Biochemist: The target is a HAD domain-containing protein from Gracilimonas.

Target sequence: MELHDRNSENNSNRKLTVFVDIDGVLNTEDHLRRQKKQTGRTTSRDWCPIAMAHLKLVVEYYNGQIVVTSTWRYDHSLRQLKALFEENGVPGDFVVDVTPSLIYESSGKVNRGDEIRQWIAEHLYSEEIPRYVILDDIDEGLSQFGERFIQCDPQVGFADKAKVKKIAALI

Starting minibinder: MSLRLLYRRFRYVLAHGRVPEDIEEWFEENGLDLDEFRRYVREEYGPNRINTFIEFRDLLEDFKDR

This is the structural model for those sequences.
């Protein structure tokens, strides 16, 4: 995998924030289907190794941080999410936060894009142009972020090299 | 509402026991009983253990065919 911008001048500024969904991004349908064939059930804690390797590469290369957007944040603490990422080959220390859960405070008119916008407003407000990308398989209000929304095919998720290349071209 | 988005809402229901209006409306519009589906899931997977979209989709289709 070739990444541009290894020694970019922008490494003297803000971290790259990677907003990461799990289902359909890291916990890919192709990977889960293979597990089901072997055991008769899926093993949800064992995520796609290629997707995780790509995520690790991106975060390491761009001095980044991970913010979890996934429904997994509903029943896992930040500590538990860090442990899950660690078990799957991505240092838990890269996982710094989760997005706020706003969907149910507004009669269902709030979406994942609104949750991400709020996180950005609360944590990245001090800079003129925050550096971030969003990895998700569903456009749940995410098209507002333009090219920063890296939409994944849920079959392969972030194991798709083209998505890594898109980040490299964008950042 | 797509089935993948419905799954996100169902994961919230499983985790917190609260029911967002949009999933409640989806079940009503499709002539399905959400509480009955929650019980069906519990019988198949034990206490609230749907962990993937594939499992959710398959169980929902099985439930609809009962």
């Amino acid at each position: 995998m070739e990444l541009h911008d290894r020694n970019s001048e922008n490494n003297s500024n803000r971290k790259l924030t990677v907003f990461v969904d799990i289902d359909g991004v890291l916990n890919t349908e192709d990977h889960l289907r293979r597990q089901k064939k072997q055991t008769g059930r899926t093993t949800s804690r064992d995520w796609c190794p290629i997707a995780m390797a790509h995520l690790k590469l991106v975060v390491e290369y761009y001095n980044g941080q991970i913010v979890v957007t996934s429904t997994w944040r509903y029943d896992h603490s930040l500590r538990q999410l860090k442990a899950l990422f660690e078990e799957n080959g991505v240092p838990g220390d890269f996982v710094v936060d989760v997005t706020p859960s706003l969907i149910y405070e507004s009669s269902g008119k709030v979406n994942r894009g609104d949750e991400i916008r709020q996180w950005i407003a609360e944590h990245l407000y001090s800079e003129e142009i925050p550096r971030y990308v969003i990895l998700d398989d569903i456009d749940e209000g995410l098209s507002q972020f333009g090219e920063r929304f890296i939409q994944c095919d849920p079959q392969v998720g972030f194991a798709d090299k083209a998505k890594v290349k898109k980040i490299a071209a964008l950042i | 509402m797509s089935l993948r988005l419905l799954y996100r809402r169902f994961r919230y229901v499983l985790a917190h026991g609260r029911v967002p209006e949009d999933i409640e409306e989806w079940f009503e519009e499709n002539g399905l009983d959400l509480d009955e589906f929650r019980r069906y899931v519990r019988e198949e997977y034990g206490p609230n253990r749907i962990n993937t979209f594939i499992e959710f989709r398959d169980l929902l289709e099985d439930f609809k065919d009962r």

Structural biologist: All structures and binding effects here, however plausible, are computed rather than measured.

Biochemist: The binder's loop residue Asn51 touches target Ser44, and its helix 4 Glu55 hydrogen-bonds to target Thr42. True or false: N51D with E55W would favor binding.

Structural biologist: False; predicted binding is about the same. Both replacements keep those contacts, and the starting sequence remains the working design.

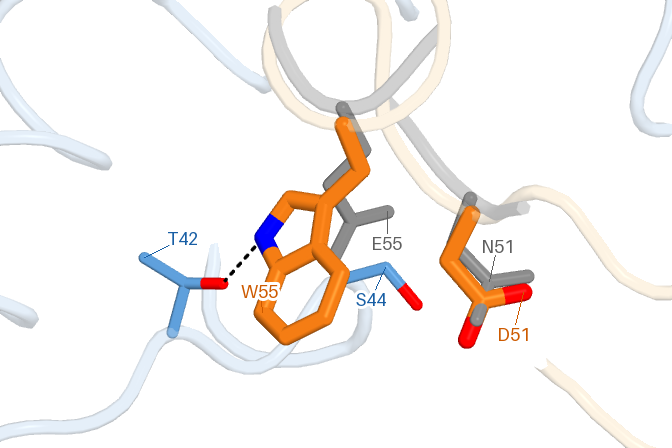
N51D and E55W beside target Thr42 and Ser44, with old side chains gray, new ones orange and target residues blue. Each close-up shows one of several predicted models, with close polar atoms joined by dashes; a bond that most other predictions lack is treated as absent in the text.

Biochemist: How do T52D and I54L change binding? In the binder, loop residue Thr52 meets target Leu32, and helix 4's Ile54 meets target Glu29.

Structural biologist: They boost predicted binding and enter the working design. Asp52 keeps its contact and adds a hydrogen bond to target Thr42, while Leu54 settles against target Leu32 and Arg33. Either could help; neither swap is isolated.

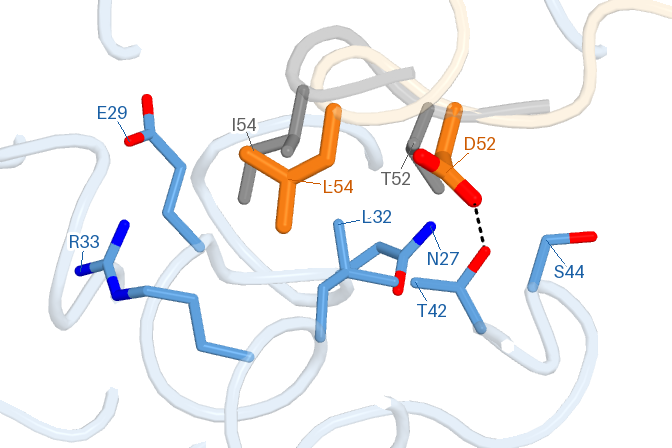
T52D and I54L with target Glu29, Leu32, Arg33 and Thr42.

Biochemist: On binder helix 1, Arg4 forms salt bridges with target Glu29 and Asp137 and lies against Ile138 and Pro154; binder Leu14 has no lasting contact. Would R4M with L14Q disrupt binding?

Structural biologist: No, modelled binding looks undisturbed. Met4 retains only target Ile138, suggesting those salt bridges are dispensable. Neither swap is kept.

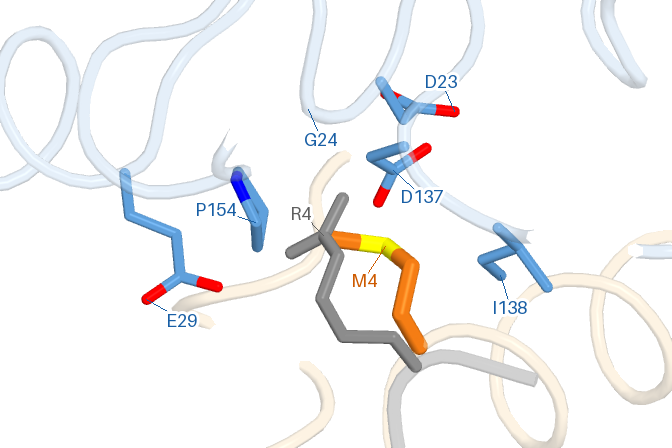
R4M with target Glu29, Asp137, Ile138 and Pro154.

Biochemist: Further along helix 1, Arg8 pairs with target Asp21, Asp136, Asp137 and Glu140, while Ala15 touches target Tyr74 and His16 grazes it. Which way does predicted affinity move with R4Y, R8L, A15I and H16Q?

Structural biologist: Sharply downward, in the prediction, and no reliable binding arrangement emerges. Leucine cannot balance that acidic cluster, a plausible cause among several simultaneous swaps.

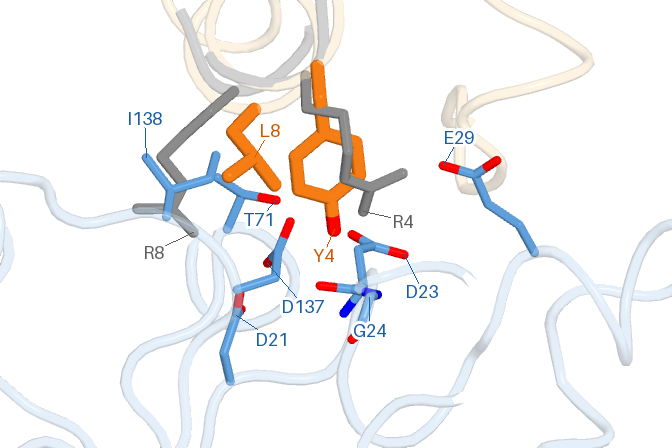
R8L and R4Y overlaid on the earlier pose, with target Asp21, Glu29 and Asp137.

Biochemist: Is weaker binding predicted for R8P with E21M? They replace that same Arg8 and binder helix 2's Glu21, which brushes target Ser107.

Structural biologist: Yes, far weaker binding is expected, with no dependable placement. Proline removes the positive charge and probably distorts helix 1 too.

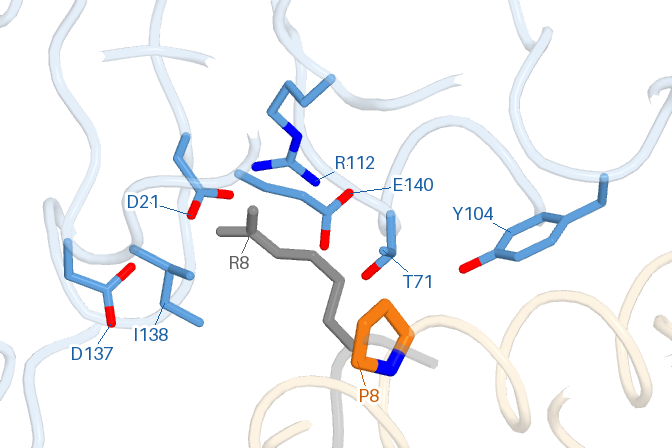
R8P with target Asp21, Asp137 and Glu140.

Biochemist: True or false: R4E, Y7F, N51D and L54K would favor binding. Besides binder Arg4 and Leu54, these replace helix 1's Tyr7, skimming target Asp23, and Asn51, skimming target Ser44 and Trp72.

Structural biologist: False; they strongly disfavor predicted binding. The new contacts are uncertain, but Glu4 may repel the target's acids, and Lys54 its Arg33.

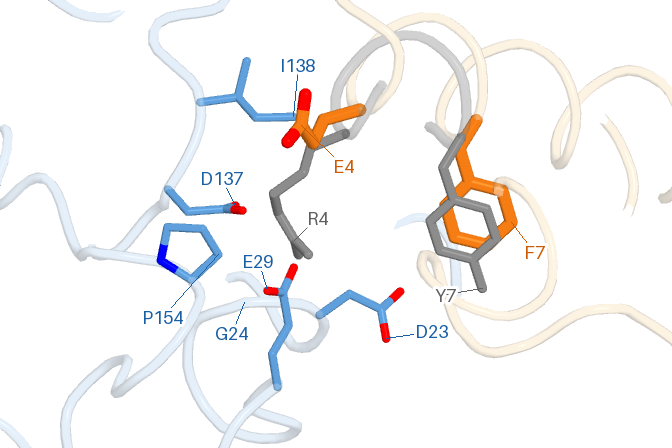
R4E and Y7F with target Asp23, Glu29 and Asp137.

Biochemist: Briefly, what do R8N and D58Q do? Binder Arg8 faces the acidic cluster, and helix 4's Asp58 pairs with target Lys36.

Structural biologist: They severely erode modelled binding. Asn8 touches only target Thr71, and Gln58 has no steady partner. Binder Arg4 shifts toward target Asp21, apparently without making up for the lost salt bridges.

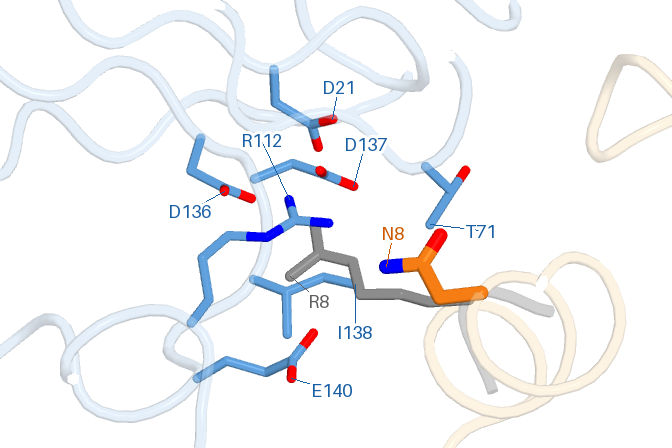
R8N with target Asp21, Thr71, Asp136, Asp137 and Glu140.

Biochemist: On binder helix 1, Arg11 hydrogen-bonds to target Thr71 and pairs with Asp75, while Tyr12 contacts target Tyr74, Ile103 and Tyr104. Would R11H with Y12M disrupt binding?

Structural biologist: No, predicted binding holds, and the working design stays. His11 touches target Thr71, and Met12 target Tyr74 and Val110. A new hydrogen bond from binder His16 to target Tyr104 may offset the losses.

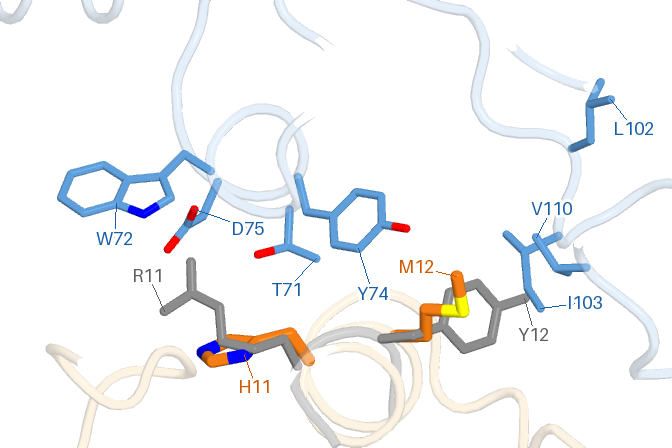
Y12M and R11H with target Thr71, Tyr74, Asp75 and Val110.

Biochemist: Where does modelled affinity go with D52T and L54S, given that the old residues engage target Leu32, Thr42 and Arg33?

Structural biologist: Computed affinity stays about level, so neither is adopted. Thr52 keeps only target Leu32, and Ser54 merely grazes target Glu29. The contacts don't explain why this costs so little.

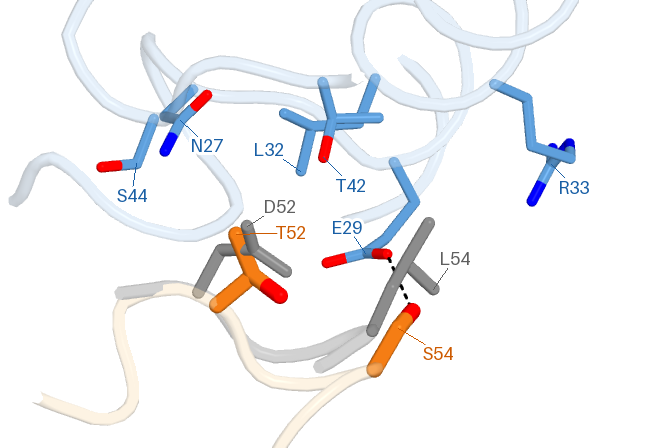
D52T and L54S with target Glu29, Leu32, Arg33 and Thr42.

Biochemist: Is a candidate with R4F, R9M, H16V and E21Y expected to bind less well? Like Arg4, binder helix 1's Arg9 pairs with a target acid, here Glu140; binder His16 and Glu21 make only glancing contact.

Structural biologist: Yes, much weaker binding is predicted, without a trustworthy pose. Removing both arginines plausibly reduces attraction to this acidic surface.

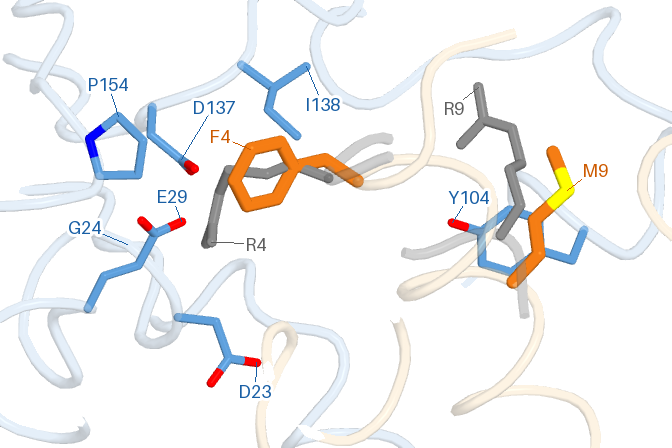
R4F and R9M with target Glu29, Tyr104 and Asp137.

Biochemist: True or false: R4Y with D52H would favor binding. The old residues reach target Glu29 and Asp137, and target Leu32 and Thr42, respectively.

Structural biologist: False; predicted binding falls steeply. Tyr4 hydrogen-bonds to target Glu29 and His52 to target Thr42, but the position 4 salt bridges vanish. Since methionine is tolerated there, the aromatic bulk or His52 may be responsible.

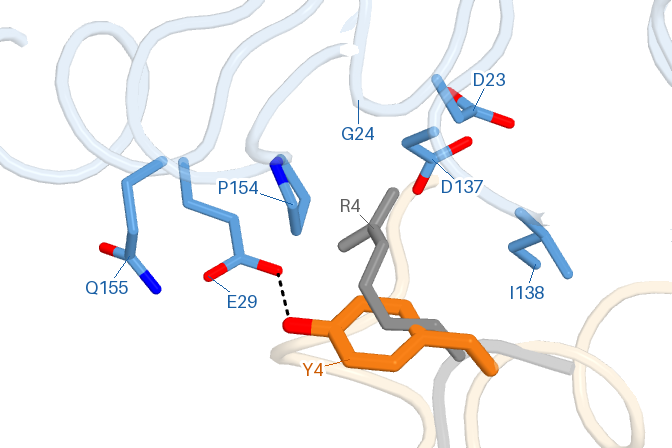
R4Y with target Glu29, Asp137, Ile138 and Pro154.

Biochemist: Binder helix 1's Leu5 rests on target Ile138 and Glu140. How does L5K change binding alongside R4K, A15Y and L54Y, at contacts already described?

Structural biologist: Together they greatly erode expected binding, leaving the pose uncertain. The tyrosines might crowd target Tyr74 and Leu32; extra positive charge seems no guarantee.

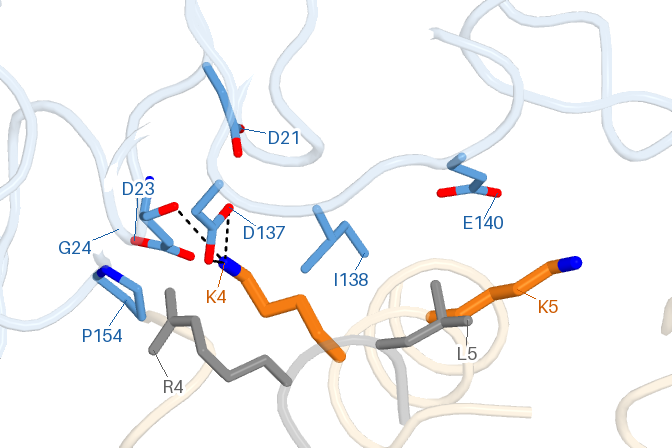
R4K and L5K with target Asp137, Ile138 and Glu140.

Biochemist: Would Y7L, H16F, E21K and D58E disrupt binding? The first three old residues lightly touch target Asp23, Tyr74 and Ser107, respectively; Asp58 pairs with target Lys36.

Structural biologist: No, they enhance predicted binding, and all join the working design. Phe16 lies against target Tyr74, Glu58 keeps the salt bridge, Lys21 brushes target Ser106, and Leu7 has no stable contact. Aromatic packing is a plausible contributor, though not isolated.

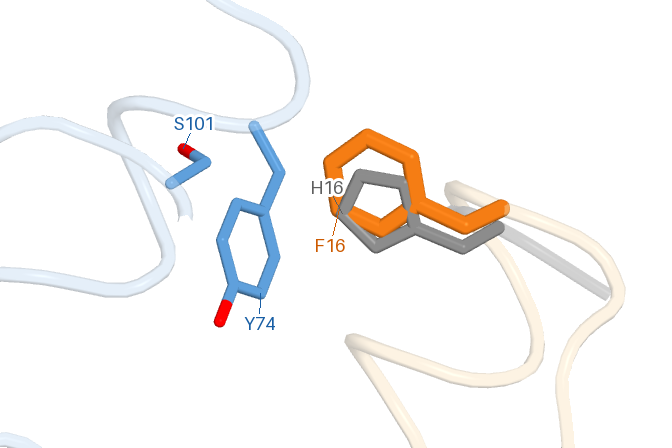
H16F with target Tyr74 and Ser101.

Biochemist: Which way does computed affinity move with R4E, R9K, R11N and L54A? These binder arginines all pair with target acids, Arg11 now with Asp23, and Leu54 meets target Leu32 and Arg33.

Structural biologist: Far downward, as modelled, with no convincing placement. Helix 1 loses positive charge and gains an acid, which probably suits this surface poorly.

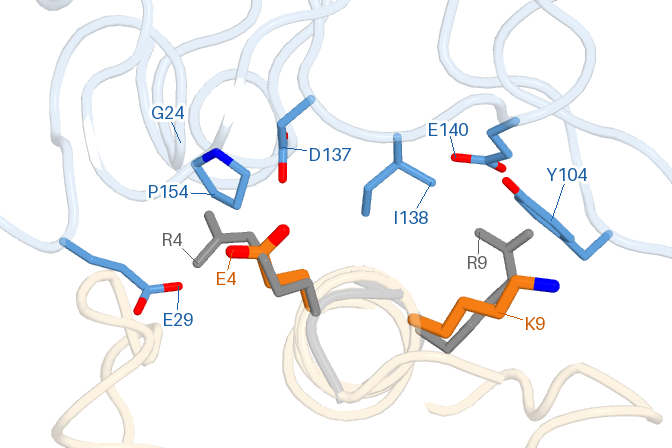
R4E and R9K overlaid on the earlier pose, with target Glu29, Asp137 and Glu140.

Biochemist: Is weaker binding expected with L5R, R8T, F53S and L54K? Binder Leu5 and Arg8 share target Glu140, while helix 4's Phe53 and Leu54 cover target Glu29, Leu32 and Arg33.

Structural biologist: Yes, far weaker binding is predicted. The binder sits differently, and none of the new residues holds a contact. Losing Arg8 and helix 4's packing together may explain it.

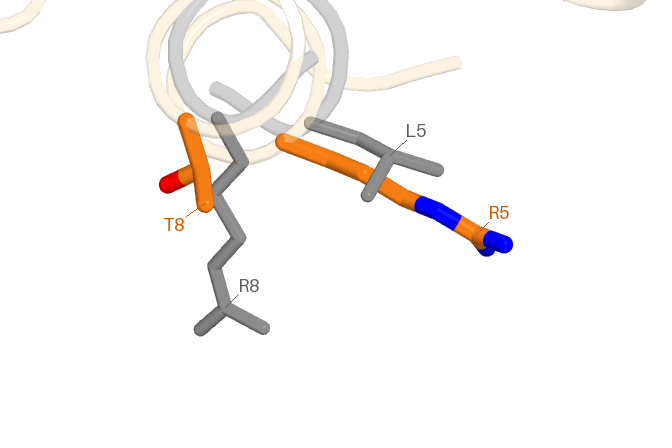
R8T and L5R, with the old binder laid onto the new pose.

Biochemist: True or false: R4Y, R11Y, Y12H and R18N would favor binding. Binder Arg4 and Arg11 engage target acids, Tyr12 hydrogen-bonds to target Tyr104's backbone, and loop residue Arg18 touches target Ile103.

Structural biologist: False; computed binding is much poorer, with no reliable pose. Lost charge and added aromatic bulk near the acids are likely contributors.

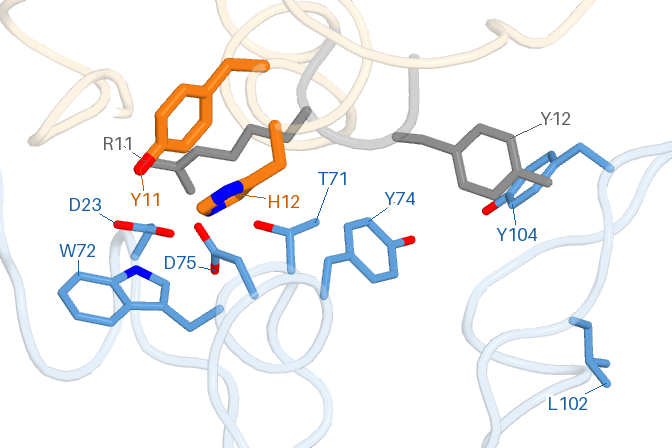
Y12H and R11Y overlaid on the earlier pose, with target Asp23, Thr71, Tyr74 and Tyr104.

Biochemist: How do the binder loop swaps P47G and N51S change binding? Pro47 has no steady partner, and Asn51 skims target Asp23, Ser44 and Trp72.

Structural biologist: They leave predicted binding much as it is and are not kept. Gly47 stays unengaged, and a backbone hydrogen bond from Ser51 to target Ser44 apparently adds little.

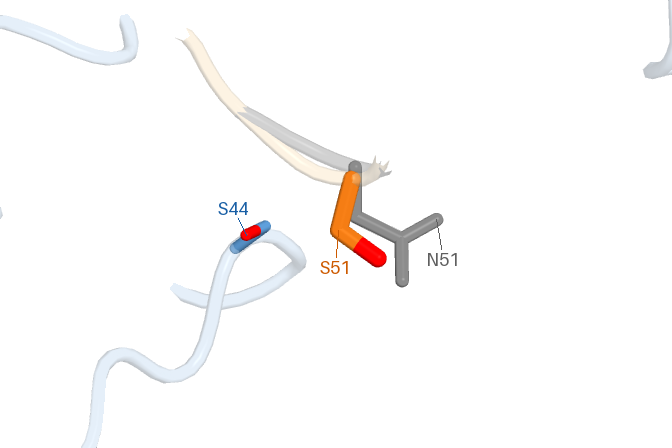
N51S with target Ser44.

Biochemist: Which candidate is best overall?

Structural biologist: The one carrying Y7L, H16F, E21K, T52D, I54L and D58E. It is predicted to bind far better than the start, with a confidently modelled interface.

Its sequence: MSLRLLLRRFRYVLAFGRVPKDIEEWFEENGLDLDEFRRYVREEYGPNRINDFLEFRELLEDFKDR

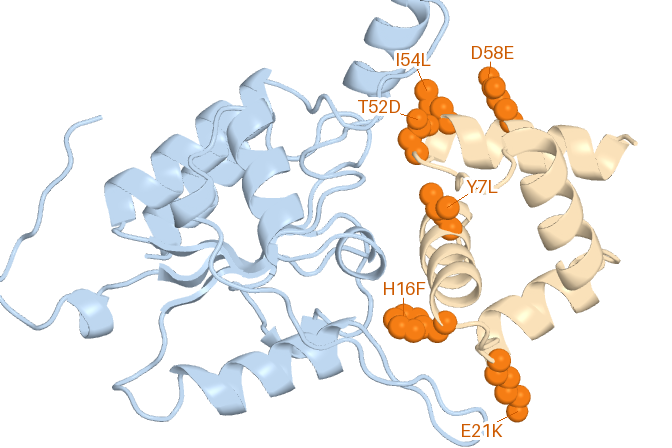
The final complex, with the target pale blue, the binder pale orange and changed side chains as orange spheres.

Biochemist: What does this target want from a binder?

Structural biologist: The predictions favor a positively charged helix 1, especially Arg8 facing target Asp21, Asp136, Asp137 and Glu140. Every candidate replacing it fares far worse, though each carries other swaps. Binder Arg4, Arg9 and Arg11 add salt bridges, yet Met4 and His11 are each tolerated.

They also favor nonpolar packing against target Tyr74, from binder Tyr12 or Met12, a small Ala15 and Phe16. In and beside helix 4, the best candidate has Asp52 at target Thr42, Phe53 and Leu54 against the target's helix, and an acid at 58 facing target Lys36, although positions 52 and 54 allow some latitude. The combinations to avoid remove Arg8, put an acidic or aromatic residue at 4, enlarge Ala15, or place lysine or tyrosine at 54.